# Nanobody replacements at the HU-beta interface

The target was the bacterial DNA-binding protein HU-beta.

Target sequence: MNKSELIEAIANGSGVTKADASRVLDTFMTTVTDALRSGDQVVLPGFGSFSTGNRSARTGRNPQTGETIEIKASRVAKFKAGKSLKEAVQEA

Starting nanobody (VHH), numbered sequentially rather than by an antibody scheme: QVQLQESGGGLVQPGGSLRLSCAASGDISKYNSLGWYRQSPGKQRELVATINSYGYTYHVYSVKGRFTISRENAKNAWYLQMNSLKPEDTGVYYCHAFSFGLPDSWGQGTQVTVSS

The two are predicted to dock like this:
């Protein structure tokens, strides 16, 4: 399912236009982005949460030369599934 | 891709107000998000506020209720109205334009100093 297909499903399921569904989805993405950039999180109870985590600095290996390289610490965006979502995917 | 230029910074007393402006060299209506960031000496650049292409605004907690971001698409500009300024608001303020899948655009920065 791509973005356009998701927009159509939201529009049909909620009884709004595709234009309205697109605006809501785009605003969701920018809002989650801004919250994470500010060090906040977005929690959708039962469904999941969006947050930032840290990836530790570590060493790796250049796959072409075999030489050791340093991988800098970084911030990562992550999603943690809530219990309702986890249970739903078990009942396929 | 667009060039951005800030203006409106300066020295102001605590409790005072400033209005920052960002002028863009091209059409801003196609960016997903326009924003303001700030950097205090010895600290990382931090988000202050954003406004998306639909006019939805986001302000970080420390400035909420005191700062207001706005945009004028016809002028290719956006603004940060800063009220009730505090010494901790001191820093270099950068305007920023963002679209998913494109490199970020940054201004050169304008100094804001809040001191008694």

All structures were computer models, and the effects on binding were predicted from them rather than measured.

## CDR2 and its neighbouring loops

The first variant combined T50S, N52D and Y54R in CDR2 with F98L in CDR3, and was predicted to be deleterious relative to the starting design, which served as the baseline. In that baseline, binder Thr50 hydrogen-bonded to target Asp34, Asn52 to target Thr27 and Thr30, and Tyr54 to target Asp26, while Phe98 grazed target Arg37. The variant could not be placed reliably on the target, so its new contacts were unknown. Disturbing this row of polar partners was one possible cause.

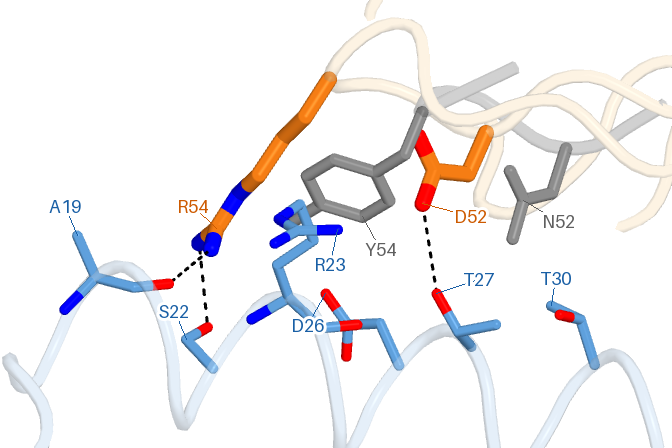
Y54R and N52D near target Arg23, Asp26, Thr27 and Thr30, with old side chains in gray, new ones in orange and target residues in blue. Throughout, dashed lines are the polar contacts of just the one model drawn; only those that persist from model to model count as bonds in the text.

Together, N32D, Y58A, F98M and D104S were predicted to be deleterious. Binder Tyr58 had rested against target Asp34 and hydrogen-bonded to Ser38, and binder Asp104 had formed a salt bridge with target Arg37. Binder Asn32, in CDR1, and Phe98 had made only marginal contact. No dependable model emerged, but alanine may have been too small to cover the surface under the ring at position 58.

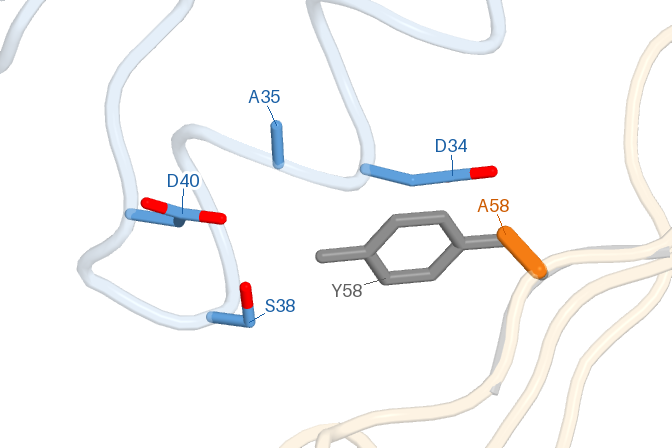
Y58A overlaid on the baseline pose, beside target Asp34, Ala35 and Ser38.

Pairing Y54K with Y58F gave a deleterious prediction and an uncertain binding mode. The ring of binder Tyr54 had lain against target Arg23 and Asp26, where lysine would offer no flat surface and might be repelled by the arginine. Phenylalanine kept the ring at binder position 58 but lacked the hydroxyl for bonding to target Ser38. This variant alone could not separate the two effects.

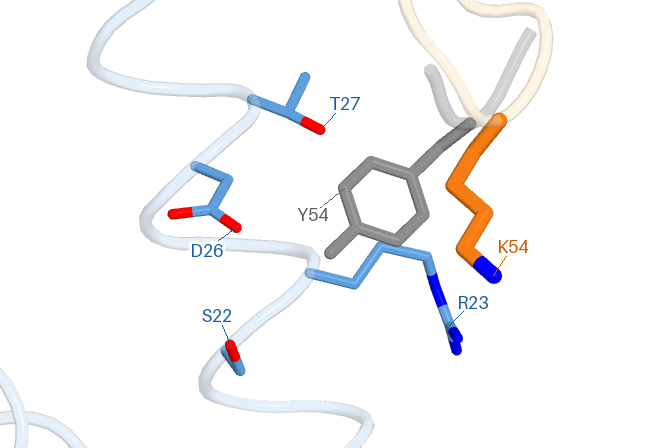
Y54K overlaid on the baseline pose, near target Arg23 and Asp26.

A variant carrying T50G, Y56F, F98H and F100Y was predicted to be deleterious. Glycine removed the binder side chain that met target Asp34. The other replacements altered the polarity of binder rings: Tyr56 on target Thr27, Phe98 near target Arg37 and Phe100 on target Met29. With no trustworthy structure for the variant, the loss could not be traced to any one of them.

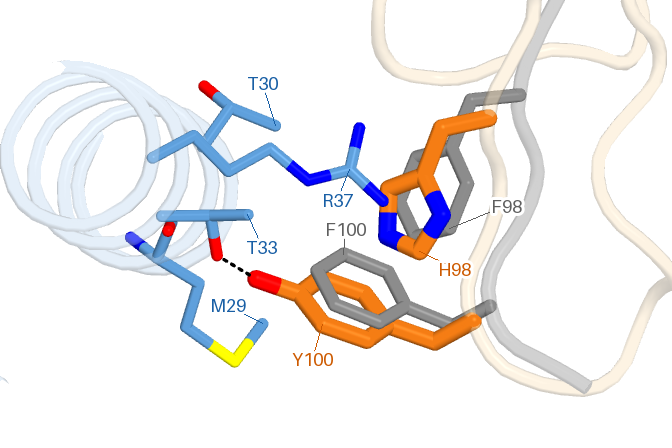
F100Y and F98H with target Met29, Thr33 and Arg37.

For S33H in CDR1 with F98N in CDR3, the prediction was deleterious. Binder Ser33 had only brushed target Asp34, as Phe98 had target Arg37, and the variant had no well-defined placement. Such faint contacts did not explain the result.

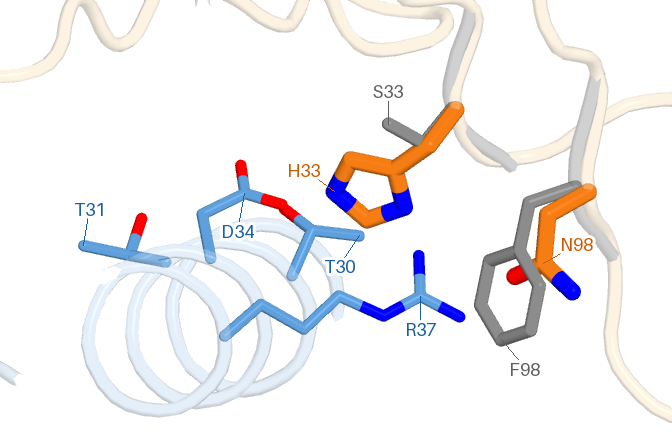
S33H and F98N overlaid on the baseline pose, near target Thr30, Asp34 and Arg37.

## CDR2 along the target's helical face

The replacements T50R, Y54W, Y56H and Y58M were jointly predicted to be deleterious. The original side chains had covered the target from Arg23 to Ser38, and their successors yielded no credible complex. Arginine might in principle pair with target Asp34, but it is far longer than threonine and may not have fitted the same space.

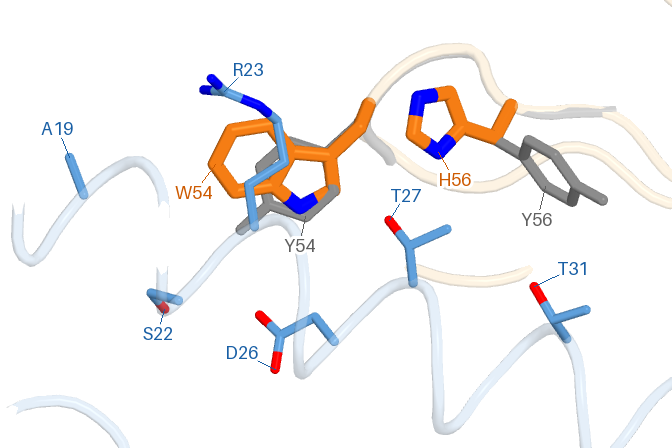
Y54W and Y56H overlaid on the baseline pose, beside target Arg23, Asp26 and Thr27.

On its own, N52D was predicted to be deleterious. Binder Asn52 had hydrogen-bonded to target Thr27 and Thr30 while lying against the latter. Aspartate has nearly the same shape, but it is charged and lacks the amide's hydrogen-bond donor. Although the variant's geometry was unresolved, this suggested that the threonines preferred a neutral amide.

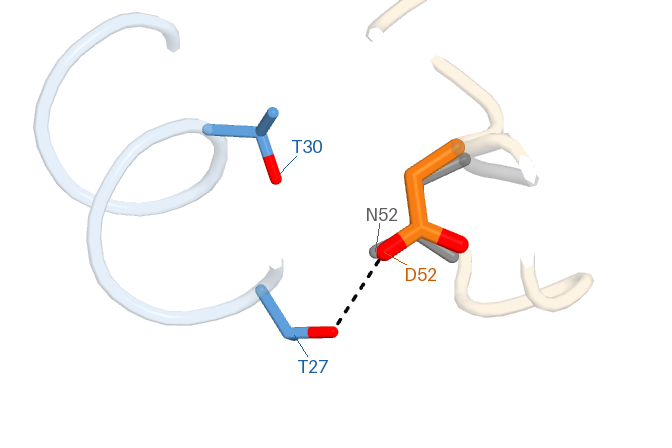
N52D with target Thr27 and Thr30.

Combining T50R with N52E was predicted to be deleterious. Compact, neutral binder residues that had bonded to target Asp34, Thr27 and Thr30 both became longer and charged. No reliable arrangement was found, perhaps because these closely fitted sites could accommodate neither the bulk nor the charge.

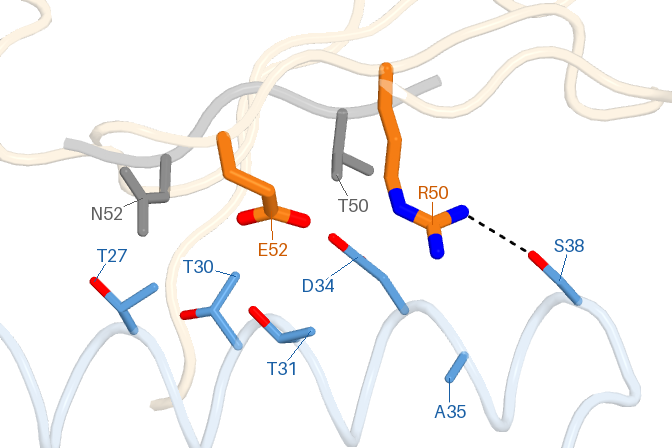
T50R and N52E near target Thr27, Thr30 and Asp34.

The T50D and Y58V variant received a deleterious prediction and could not be positioned with confidence. Aspartate at binder position 50 would face target Asp34, plausibly turning a hydrogen bond into charge repulsion. Valine at binder position 58 would also have less reach than a ring toward target Asp34 and Ser38.

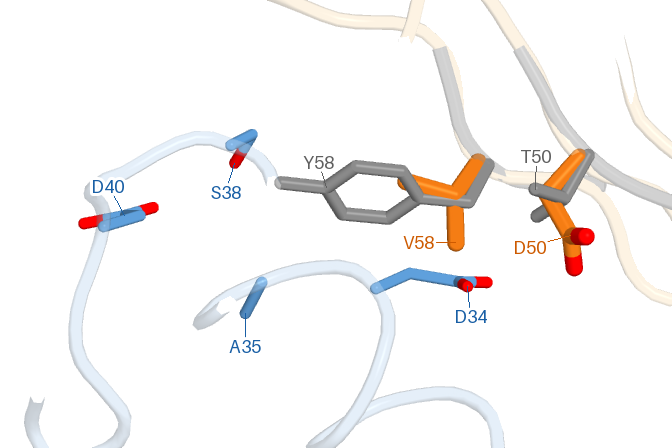
Y58V and T50D overlaid on the baseline pose, beside target Asp34 and Ser38.

N32L with Y54D was predicted to be deleterious, so the starting design remained the baseline. Binder Asn32 had made little contact with target Thr30, whereas Tyr54 had supplied both packing and a hydrogen bond at target Asp26. The new contacts were undetermined, but losing the ring and setting one carboxylate beside another offered a likely explanation.

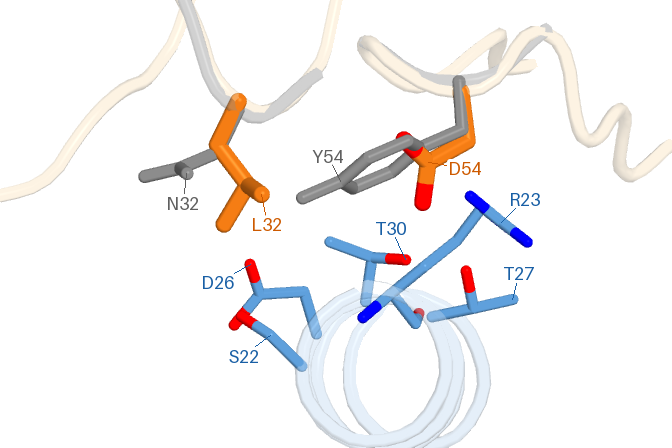
Y54D and N32L overlaid on the baseline pose, near target Arg23, Asp26 and Thr30.

N32D with Y58F was predicted to be beneficial and became the baseline. Binder Asp32 only skimmed target Thr30, as asparagine had. Binder Phe58 gave up the hydrogen bond to target Ser38 and instead lay against Asp34, Ala35 and Ser38, suggesting that the ring mattered more than its hydroxyl. Neither replacement was tested alone, but the result pointed to Y54K as the likelier liability in the earlier pairing with Y58F.

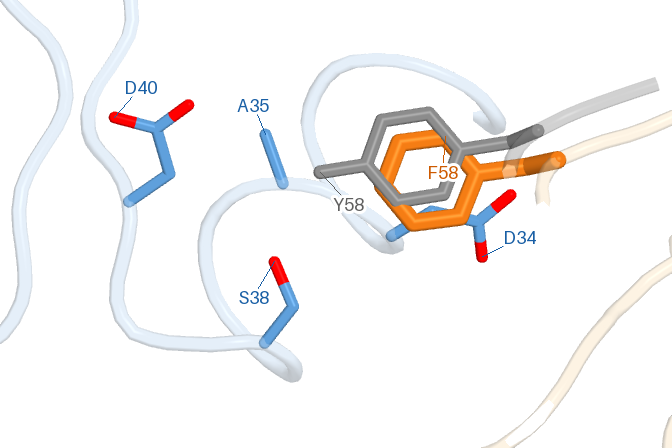
Y58F with target Asp34, Ala35 and Ser38.

The single replacement Y56V was predicted to be beneficial and was carried forward. Binder Val56 sat against target Thr27 just as tyrosine had. A small, branched hydrophobic group apparently sufficed there, although the unchanged contact did not reveal why it did better.

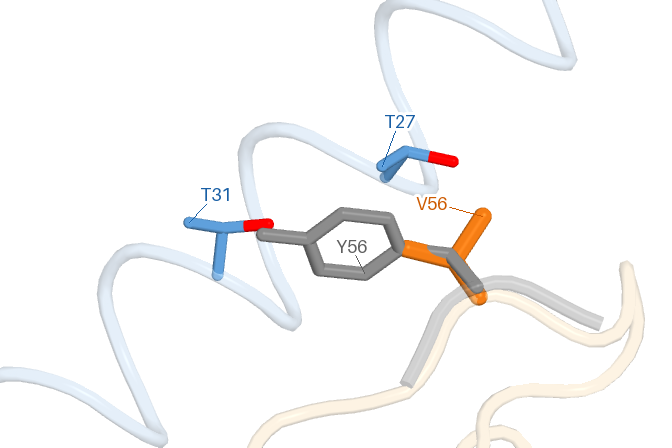
Y56V beside target Thr27 and Thr31.

Against this new baseline, K30I with S53K was predicted to be neutral and was not kept. Binder position 30 had no persistent target contact with either side chain. Binder Lys53 gained a salt bridge to target Asp26, where serine had lacked a steady partner. The cost of ordering a lysine and stripping water from the charges may have offset the attraction.

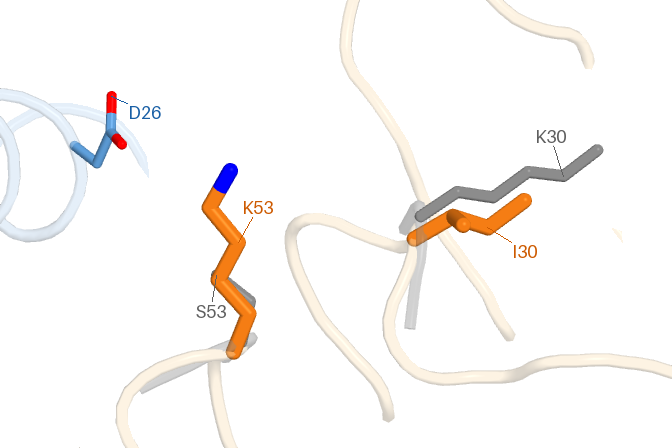
S53K and K30I with target Asp26.

## CDR1 and CDR3 around target Met29 to Arg37

S33T with F100V was predicted to be strongly deleterious, and no convincing complex remained. Binder Ser33 had scarcely reached target Asp34, but Phe100 had pressed against target Met29. Aromatic rings pair well with methionine, and valine may have been too short to preserve that contact. A contribution from S33T could not be excluded.

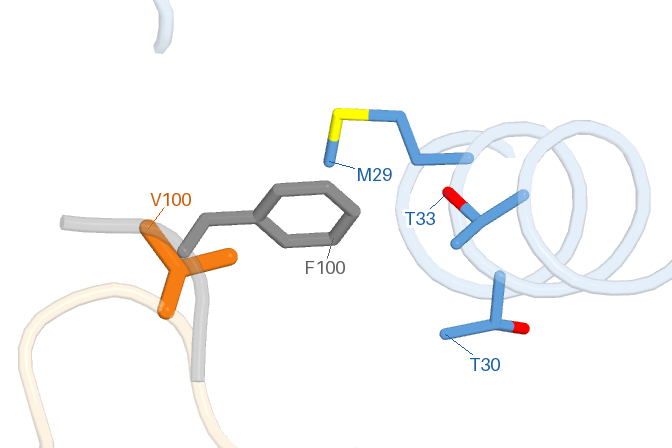
F100V near target Met29, Thr30 and Thr33.

The prediction for N52H, Y54D, F58H and F100Y together was strongly deleterious. This variant removed the binder amide at target Thr27 and Thr30 and the ring at target Arg23 and Asp26. It also made the rings facing target Ala35 and Met29 more polar. Its placement was uncertain, and any of these changes could have contributed.

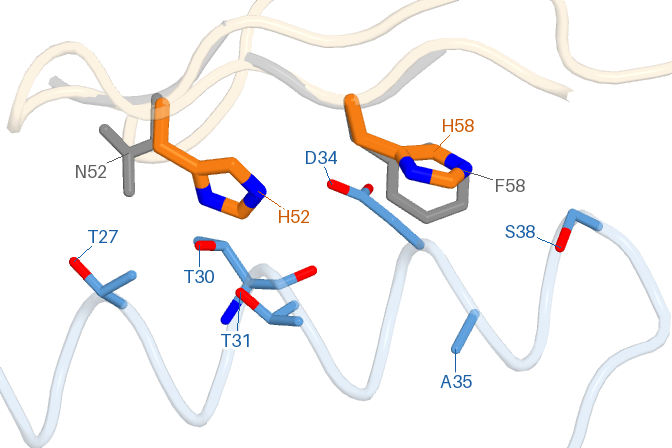
F58H and N52H overlaid on the baseline pose, beside target Thr27, Thr30, Asp34 and Ser38.

F100M alone was predicted to be strongly deleterious. With binder Phe100 no longer available to meet target Met29, the nanobody had no reliably modelled position. Methionine is also sizeable and hydrophobic, so the site seemed to need the flat, rigid shape of phenylalanine as well as its nonpolar character.

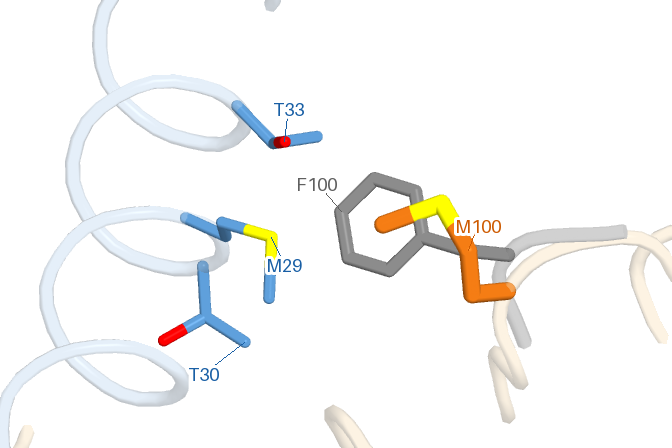
F100M with target Met29, Thr30 and Thr33.

A variant with K30I, S33L, G101E and D104E was predicted to be beneficial and was adopted. Where binder Ser33 had hardly met target Asp34, Leu33 nestled against target Thr30, Thr33 and Asp34. Binder positions 30 and 101 had no lasting contact before or after, and Glu104 only grazed target Arg37, losing the salt bridge. Elsewhere, binder framework Leu47 switched from target Asp34 to Arg37, and binder Phe58 lost contact with target Ala35. The added leucine packing was the most plausible source of the gain, though no variant isolated it.

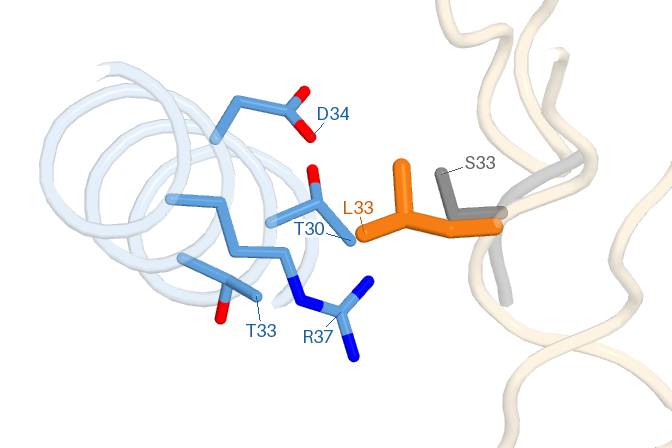
S33L among target Thr30, Thr33, Asp34 and Arg37.

## The whole interface

The best design carried K30I, N32D, S33L, Y56V, Y58F, G101E and D104E. Together these were predicted to be strongly beneficial relative to the start, with moderate confidence in the modelled interface.

Final sequence: QVQLQESGGGLVQPGGSLRLSCAASGDISIYDLLGWYRQSPGKQRELVATINSYGVTFHVYSVKGRFTISRENAKNAWYLQMNSLKPEDTGVYYCHAFSFELPESWGQGTQVTVSS

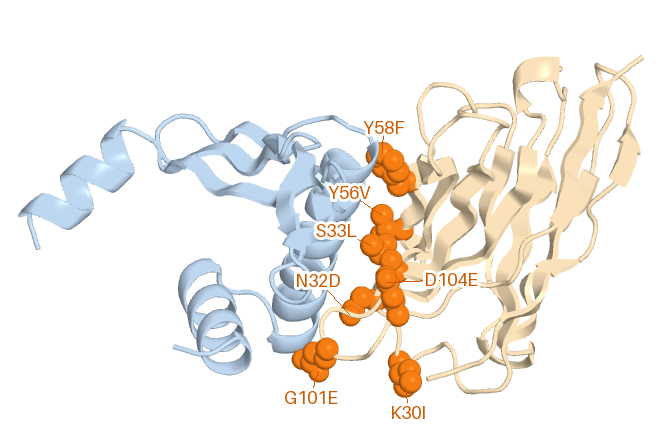
The final complex, with the target in pale blue, the binder in pale orange and side chains that differ from the start as orange spheres.

On this helical face of HU-beta, the predictions favored compact, neutral hydrogen-bonding groups in CDR2: binder Thr50 for target Asp34, and binder Asn52 for target Thr27 and Thr30. Around them they favored binder rings, with Tyr54 on target Arg23 and Asp26, Phe58 on target Asp34 and Ser38, and especially Phe100 on target Met29. Aliphatic side chains suited binder position 56, where valine met target Thr27, and probably position 33, where leucine reached more of the helix. Target Arg37 was held by a hydrogen bond from binder Tyr37 and by packing from binder Leu47 and Phe98, none of which was tested alone.

The predictions most clearly disfavored aspartate at binder position 52 and methionine at 100. Combined variants also argued against charges at 50 or 54 and against removing the ring at 58. Salt bridges appeared to matter less than close packing, since a variant that gained one was predicted to be neutral and the best design gave one up.